# Editing a minibinder against a DUF1905 domain-containing protein

The target was a DUF1905 domain-containing protein from Actinomycetes, possibly just one domain of it.

Target sequence: MDECRFTGDLFRWDAQEAWFFVTLTEEATAAVREHPVPPRGFGSVKVEVTLTSEAGETTWRTSVFPDKQSGRFLLPVKAAVRKAHDVDEGDSLDLALVVLA

Starting binder: MSEEERKRLEVARRAAEEFRRTWREEVGDGEEEFEELFGEAILRRIMRRPGSKERLLNMPMSDELRRHAERIYDEVMGR

A model of the two together, with the target as the first chain:
């Protein structure tokens, strides 16, 4: 299980508000794709993610989801994490990710 | 409510049912995460907005599931 470190910009998937994502880099996407999934359903991959900021580190489990437009995976960043690190739309996040498959 | 609004809510209900079934088969847990990303409440908000078909079909999923969602949309809205 290889750890992948990257930075990514937090964005809102829809202007309605509640969905905040980071797009994985091409390199992080490739690392996730080392764990093949069936080409159906959501195509999601379970991960453990660590966000590091001046507030410290938070580690949580979630899934990354394929994004057709970018060809990369999207990482949802739940509200509790955003609040703990005081991050919002447009902020660059320092992330580490491990596939749990 | 208008007939179009009723159809849009029906799309949301049917798509959420399909997404929940798929989630339970693929992910198996994380029901709170499912509701936040793909649940019926979210889909109702999407379906009430202009461009609802494009918004629904741009959700992060495989092409296969996307085609299922498109069939639901077209079946309900095209009646």
């Amino acid at each position: 299980m290889d750890e992948c470190r990257f930075t990514g910009d937090l964005f809102r998937w829809d202007a309605q508000e509640a969905w905040f994502f980071v797009t994985l880099t091409e390199e992080a996407t490739a690392a996730v794709r080392e764990h093949p999934v069936p080409p159906r359903g959501f195509g999601s991959v379970k991960v453990e993610v660590t966000l590091t900021s001046e507030a410290g580190e938070t580690t949580w489990r979630t899934s990354v989801f394929p994004d057709k437009q970018s060809g990369r995976f999207l990482l949802p960043v739940k509200a509790a994490v955003r609040k703990a690190h005081d991050v919002d739309e447009g902020d660059s996040l320092d992330l580490a990710l491990v596939v749990l498959a | 409510m208008s007939e179009e609004e009723r159809k849009r809510l029906e799309v949301a209900r049917r798509a959420a049912e399909e997404f929940r079934r798929t989630w339970r088969e693929e992910v198996g847990d994380g029901e709170e995460e499912f509701e936040e990303l793909f649940g019926e409440a979210i889909l109702r908000r999407i379906m009430r907005r202009p461009g609802s078909k494009e918004r629904l079909l741009n959700m992060p999923m495989s092409d296969e599931l996307r085609r299922h969602a498109e069939r639901i949309y077209d079946e309900v809205m095209g009646r």

All structures and binding outcomes here were computed, not measured.

## 1. T22L

Thr22, in the binder's first helix, rested against target Gly41 and Phe42. With T22L applied, predicted binding stayed about the same, so the starting design remained the incumbent. Leucine only grazed Phe42, while binder Met61 and Ser62 rearranged their backbone hydrogen bonds to the target, which may have offset the lost packing.

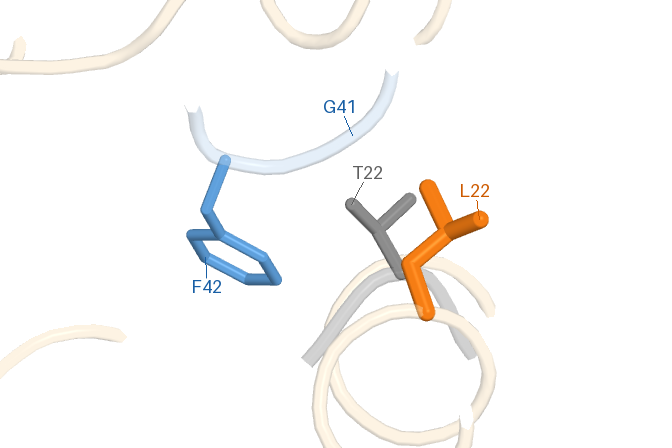
T22L beside target Gly41 and Phe42, with the old side chain gray, the new one orange and target residues blue. The close-ups each come from a single predicted structure, whose polar contacts are dashed; only those that persist from model to model count as bonds in the text.

## 2. W23G

Next door, binder Trp23 lay against target Phe42 and Phe65. As I read the prediction, W23G was a large loss for binding. The variant could not be placed reliably on the target. Removing the whole side chain probably left a hole beside two aromatic rings, and glycine may also have loosened the helix.

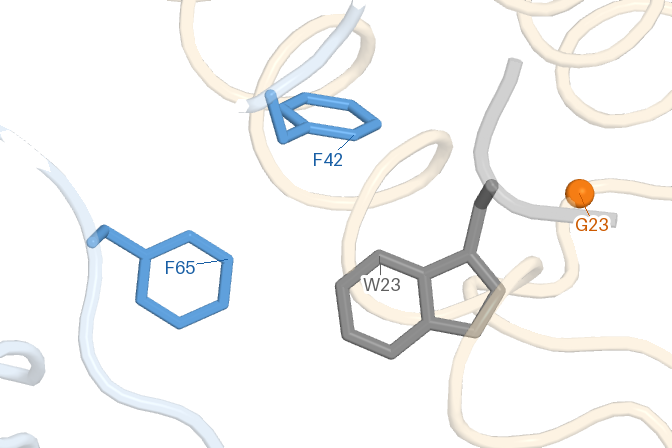
W23G laid onto the earlier design's pose, with target Phe42 and Phe65.

## 3. W23Y

This edit offered a smaller aromatic ring to the same target pair, Phe42 and Phe65. Relative to the incumbent, W23Y seemed to leave modelled complex formation about unchanged, and tryptophan stayed. Tyrosine kept Phe42 but lost Phe65, while binder Leu37 picked up target Phe21. Together with the glycine result, that suggested the position needed bulk, though not necessarily an indole.

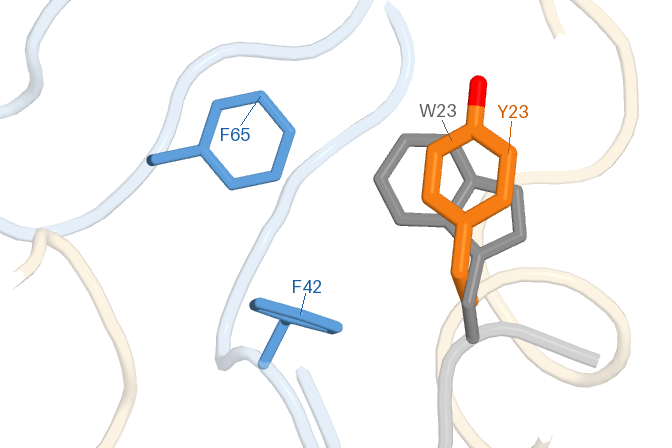
W23Y with target Phe42 and Phe65.

## 4. E26D

Glu26, in binder helix 1, touched target Gly41 and hydrogen-bonded to the backbone of Gly41 and Phe42. When E26D was introduced, predicted binding improved, and the variant became the incumbent.

Aspartate only brushed the target loop from Arg40 to Gly43. Elsewhere, binder Glu25 gained a salt bridge to target Arg40, binder Arg45 settled against target Glu17, and binder Met61 paired its backbone with target Pro66. The shorter side chain may have let the surrounding interface seat better.

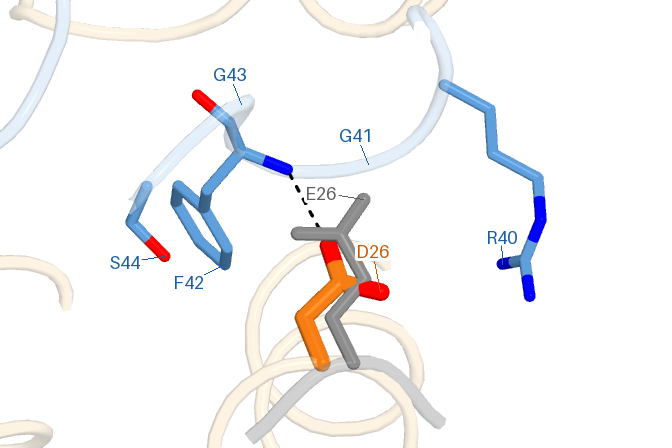
E26D along the target loop from Arg40 to Ser44.

## 5. S62P

Ser62, in the loop before binder helix 5, hydrogen-bonded to the backbone of target Gly41 and made a backbone-to-backbone bond with Phe42. The binder bearing S62P fell far short of the incumbent in the prediction. Proline touched Phe42 but made neither bond, and binder Phe19 and Phe38 each lost an aromatic partner. The likely cause was that proline has neither a hydroxyl nor a backbone NH to donate.

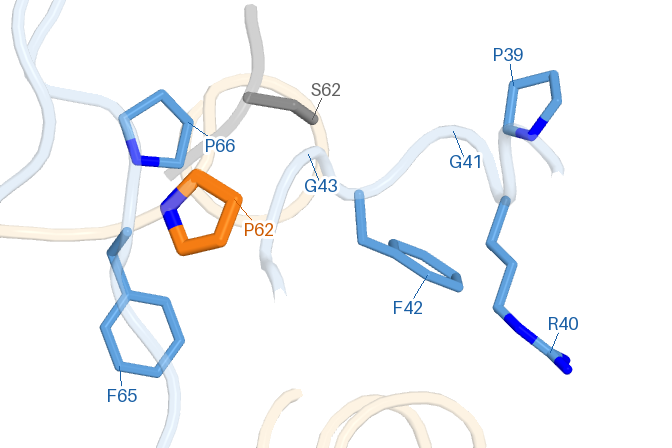
S62P with target Pro39 to Gly43, Phe65 and Pro66.

## 6. R66W

Arg66, in binder helix 5, lay against target Lys68, putting two positive charges close together. With R66W in place, the binder was predicted to do far worse than the incumbent. No dependable bound structure emerged to show why. Perhaps a flexible, polar side chain fitted here in a way that a rigid indole could not, despite the charge repulsion.

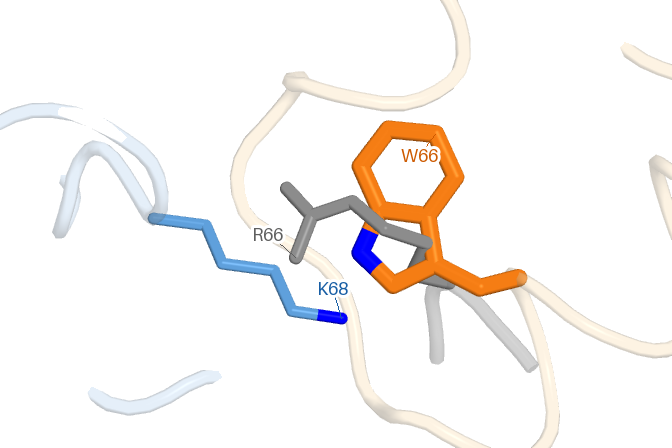
R66W beside target Lys68.

## 7. F19E

Phe19, in binder helix 1, was one of several residues surrounding target Phe42. With F19E applied, the computed association weakened sharply, and the binding geometry became uncertain. A carboxylate was probably a poor neighbor for that ring, since burying a charge among nonpolar groups is costly.

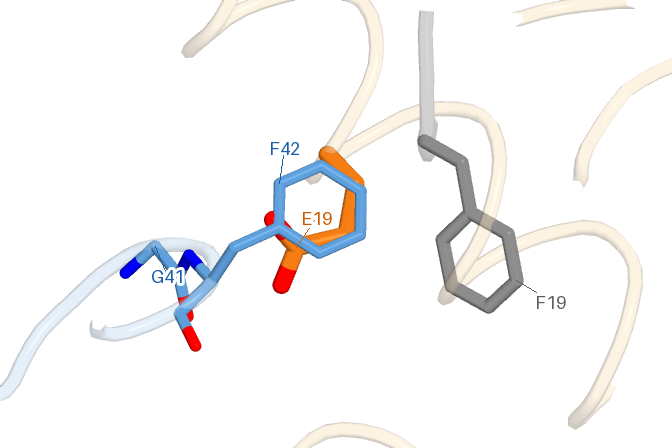
F19E laid onto the earlier design's pose, with target Gly41 and Phe42.

## 8. F38V

From binder helix 2, Phe38 reached both target Phe42 and Phe65. The way I saw the modelling, F38V was a major loss for binding. It gave no trustworthy complex. Valine is still hydrophobic, but was probably too short to span the two rings, and its branching suits helices less well.

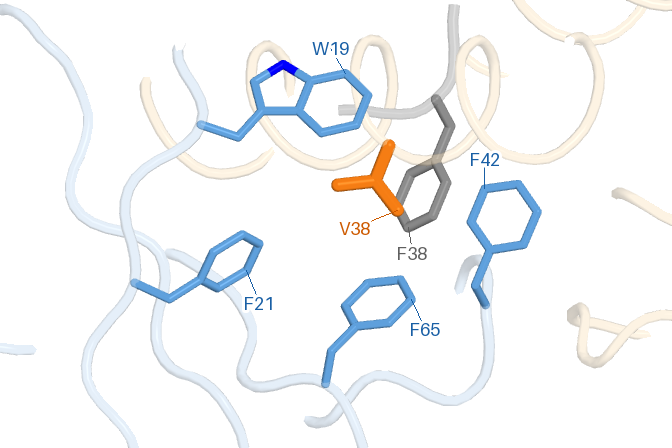
F38V with target Trp19, Phe21, Phe42 and Phe65.

## 9. L65H

Leu65, in binder helix 5, sat against target Gly41 and Phe42. Compared with the incumbent, L65H was predicted to strongly disfavor complex formation. Histidine kept both contacts and even added a hydrogen bond to the Gly41 backbone, but binder Thr22 lost its hold on both target residues. I suspect the polar ring disturbed the packing by more than the new bond repaid.

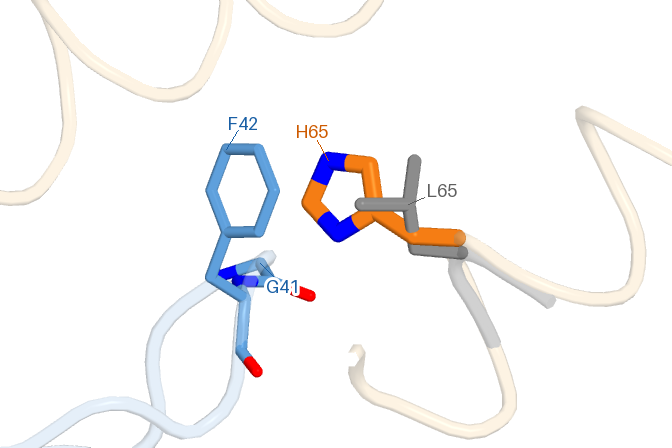
L65H with target Gly41 and Phe42.

## 10. M59I

Binder loop residue Met59 contacted target Trp13 and Trp19. When M59I went into the incumbent, modelled binding declined. Isoleucine lost Trp13 and only skimmed Trp19, and binder Pro60 came away from target Leu74. Methionine's long, unbranched chain probably reached the tryptophans more easily.

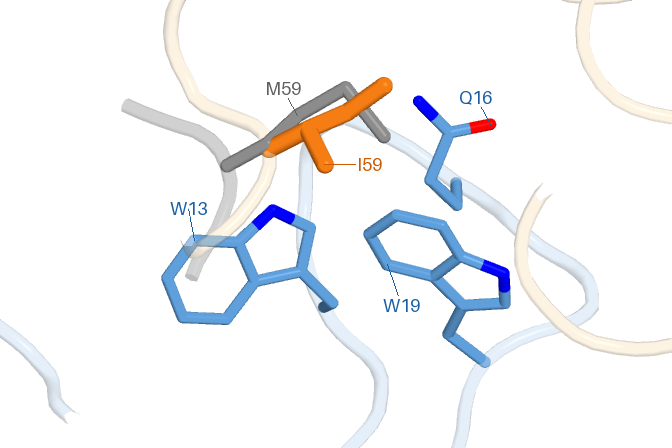
M59I with target Trp13, Gln16 and Trp19.

## 11. R45H

Arg45, in binder helix 3, leaned on target Glu17 and formed a salt bridge with it. The binder bearing R45H outperformed the incumbent in the calculation, so this edit was carried forward alongside E26D.

Histidine gave up the salt bridge and made only glancing contact with target Asp14 and Gln16. Meanwhile, binder Leu37 gained packing and a backbone hydrogen bond with target Trp19, which binder Ile46 stopped touching, and binder Asp26 closed onto target Gly41. The benefit may therefore have been indirect. The bridge from binder Glu25 to target Arg40 also disappeared, so it was apparently dispensable.

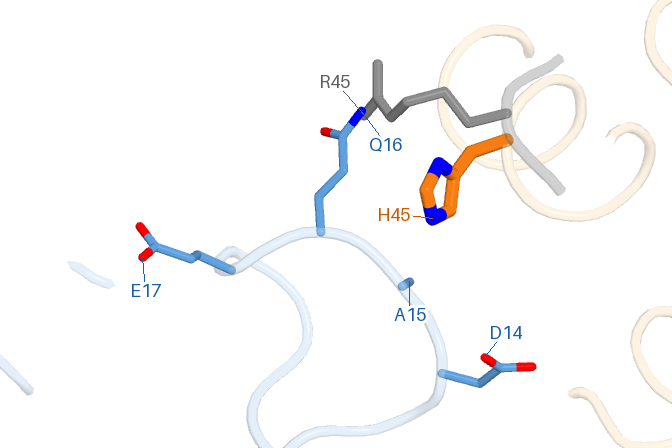
R45H with target Asp14, Ala15, Gln16 and Glu17.

## 12. S62Q

In the new incumbent, binder Ser62 still hydrogen-bonded to the backbone of target Gly41 and Phe42, and also pressed against Phe42. With S62Q in place, predicted binding fell far below the incumbent's, and no convincing docked arrangement was found. Glutamine can donate hydrogen bonds where proline cannot, so the site probably required serine's small size as well as its bonding.

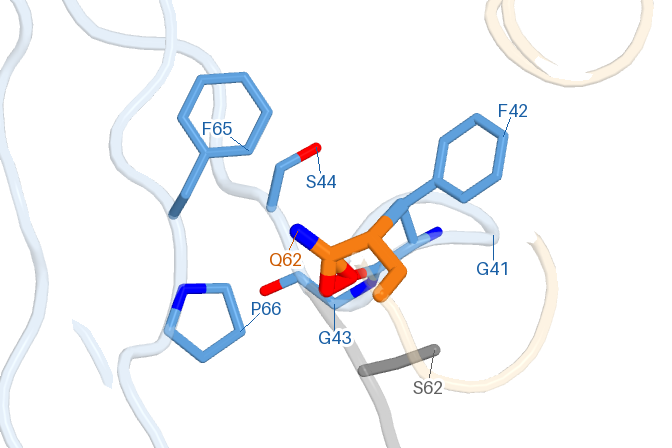
S62Q with target Gly41 to Ser44, Phe65 and Pro66.

## 13. D26E

Binder Asp26 now touched target Gly41 and hydrogen-bonded to the Phe42 backbone. With D26E restoring the original residue, the expected hold on the target weakened greatly, and the binder had no well-defined placement. The direction agreed with variant 4, although the starting design had accommodated glutamate. Possibly the seating adopted with binder His45 left less room for the extra methylene.

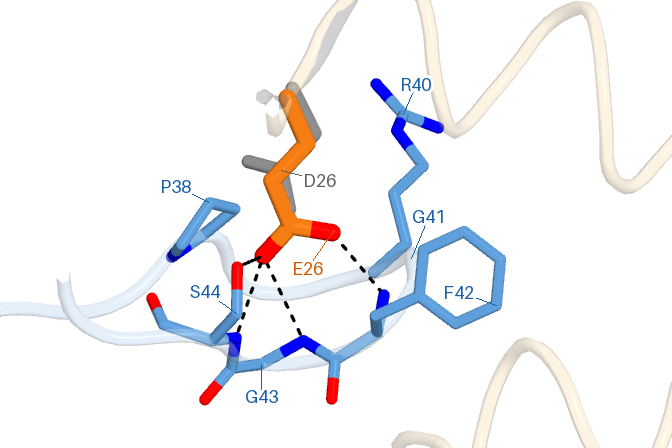
D26E with target Pro38 and Arg40 to Ser44.

## 14. R49F

Arg49, in the loop after binder helix 3, formed a salt bridge with target Asp14. By my reading, R49F was a large predicted loss for binding. The modelled complex was too uncertain to interpret, but phenylalanine cannot pair with a carboxylate, and losing that pairing was the simplest explanation.

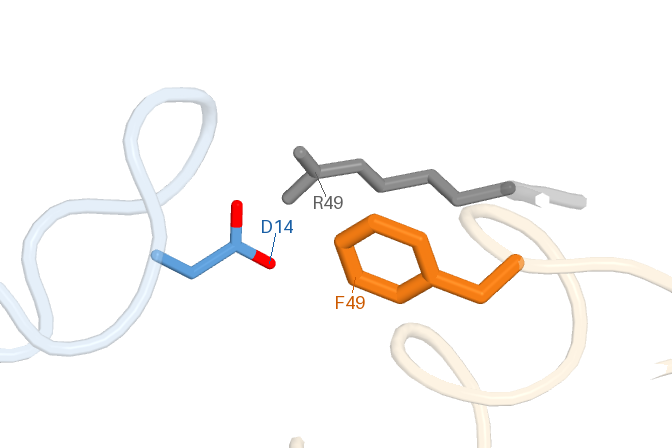
R49F beside target Asp14.

## 15. V27M

Val27, in binder helix 1, hydrogen-bonded through its backbone to target Lys46. Relative to the incumbent, V27M seemed to leave computed complex formation essentially unaffected, and valine was retained. Methionine preserved the bond and added side-chain contact with Lys46, while binder Pro60 gained contact with target Trp13. The useful interaction here probably belonged to the backbone, which either residue could supply.

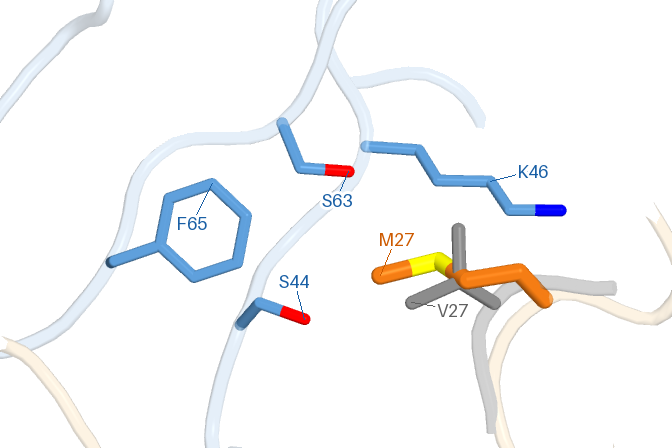
V27M with target Ser44, Lys46, Ser63 and Phe65.

## 16. D26T

This edit put a neutral, branched residue where binder Asp26 met target Gly41 and the Phe42 backbone. When D26T was introduced, predicted binding dropped steeply, leaving no reliable picture of the complex. Shortness alone was apparently not enough. Aspartate's particular combination of reach, shape and charge seemed to suit this loop better than either threonine or glutamate.

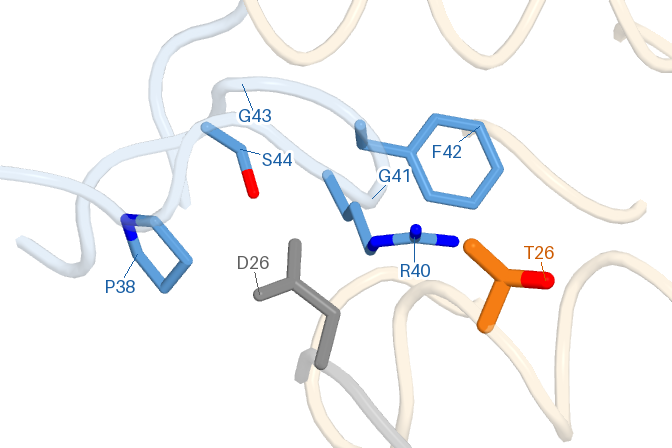
D26T laid onto the earlier design's pose, with target Pro38 and Arg40 to Ser44.

## 17. E36L

Glu36, in binder helix 2, touched target Ala18 and hydrogen-bonded through its backbone to target Trp19. The binder bearing E36L was predicted to underperform the incumbent by a wide margin. Leucine found nonpolar contacts with target Trp19 and Pro76, but the backbone bond vanished, and binder Leu37 lost both its bond and its packing with Trp19. The new side chain may have displaced a better arrangement around that tryptophan.

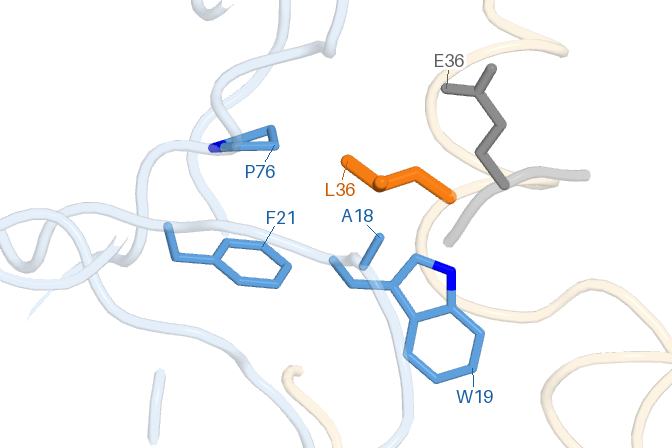
E36L with target Ala18, Trp19, Phe21 and Pro76.

## 18. P60Y

Binder loop residue Pro60 nestled against target Phe65 and Leu74. With P60Y in place, the binder trailed far behind the incumbent in modelled binding. Tyrosine hydrogen-bonded to target Trp13 and contacted Trp13, Phe21, Asp67 and Leu74. However, binder Met61 lost its backbone pairing with target Pro66, and binder Arg66 no longer rested on target Lys68. Proline probably maintained a loop shape worth more than the added contacts.

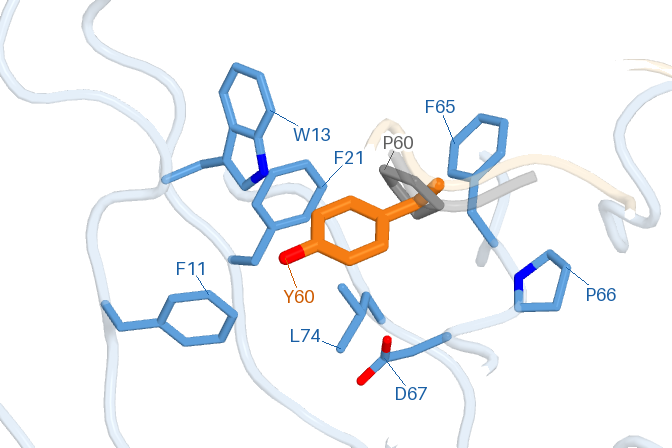
P60Y with target residues including Trp13, Phe21, Phe65, Pro66, Asp67 and Leu74.

## 19. G30R

Gly30, in the loop between binder helices 1 and 2, had no consistent contact with the target. With G30R applied, binding was predicted to strengthen, and the edit was kept. Arginine lay against target Thr62 and hydrogen-bonded to Ser63, both in a strand. Its length likely let it reach this polar surface without sacrificing existing interactions.

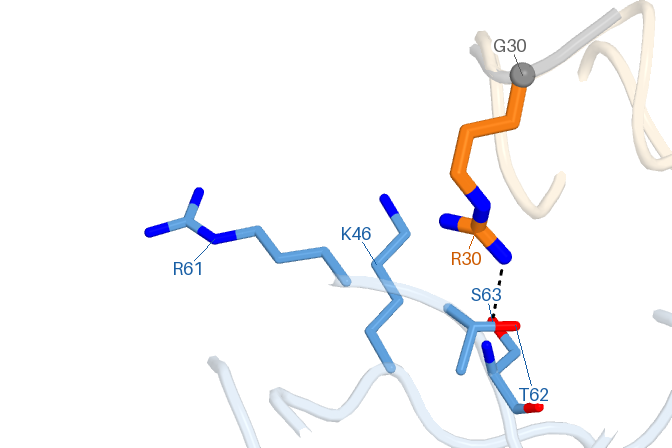
G30R with target Lys46, Arg61, Thr62 and Ser63.

## The resulting design and what the target wants

The best design was E26D+R45H+G30R. It was predicted to bind far better than the start, and its interface was modelled with confidence.

Final sequence: MSEEERKRLEVARRAAEEFRRTWREDVGDREEEFEELFGEAILRHIMRRPGSKERLLNMPMSDELRRHAERIYDEVMGR

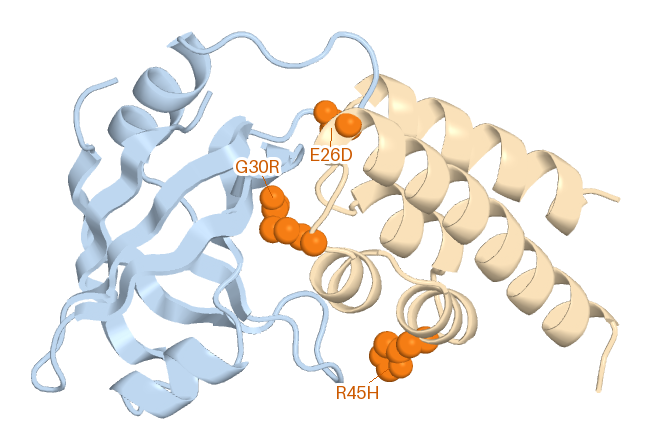
The whole final complex, with the target pale blue, the binder pale orange and the side chains of E26D+R45H+G30R as orange spheres.

The predictions favored a hydrophobic cradle for target Phe42 and Phe65, built mainly from binder Phe19, Trp23, Leu37, Phe38 and Leu65, with tyrosine tolerated at position 23. Beside it, binder Leu37 and Ile42 covered target Trp19, while binder Ile46, Met59 and Pro60 covered target Trp13.

Along the backbone of target Gly41 and Phe42, they favored two specific small polar residues, binder Asp26 and Ser62. They also favored keeping binder Pro60 and Glu36, whose replacement cost backbone bonds to target Pro66 and Trp19, respectively. Elsewhere, the preferred binder residues were Arg49 facing target Asp14, His45 near target Gln16, and Arg30 reaching target Thr62 and Ser63.

The predictions argued against much smaller or more polar residues in the cradle, branching at binder positions 26 and 59, and large aromatics at positions 49, 60 and 66. Above all, they disfavored new contacts that came at the expense of established packing and backbone hydrogen bonds.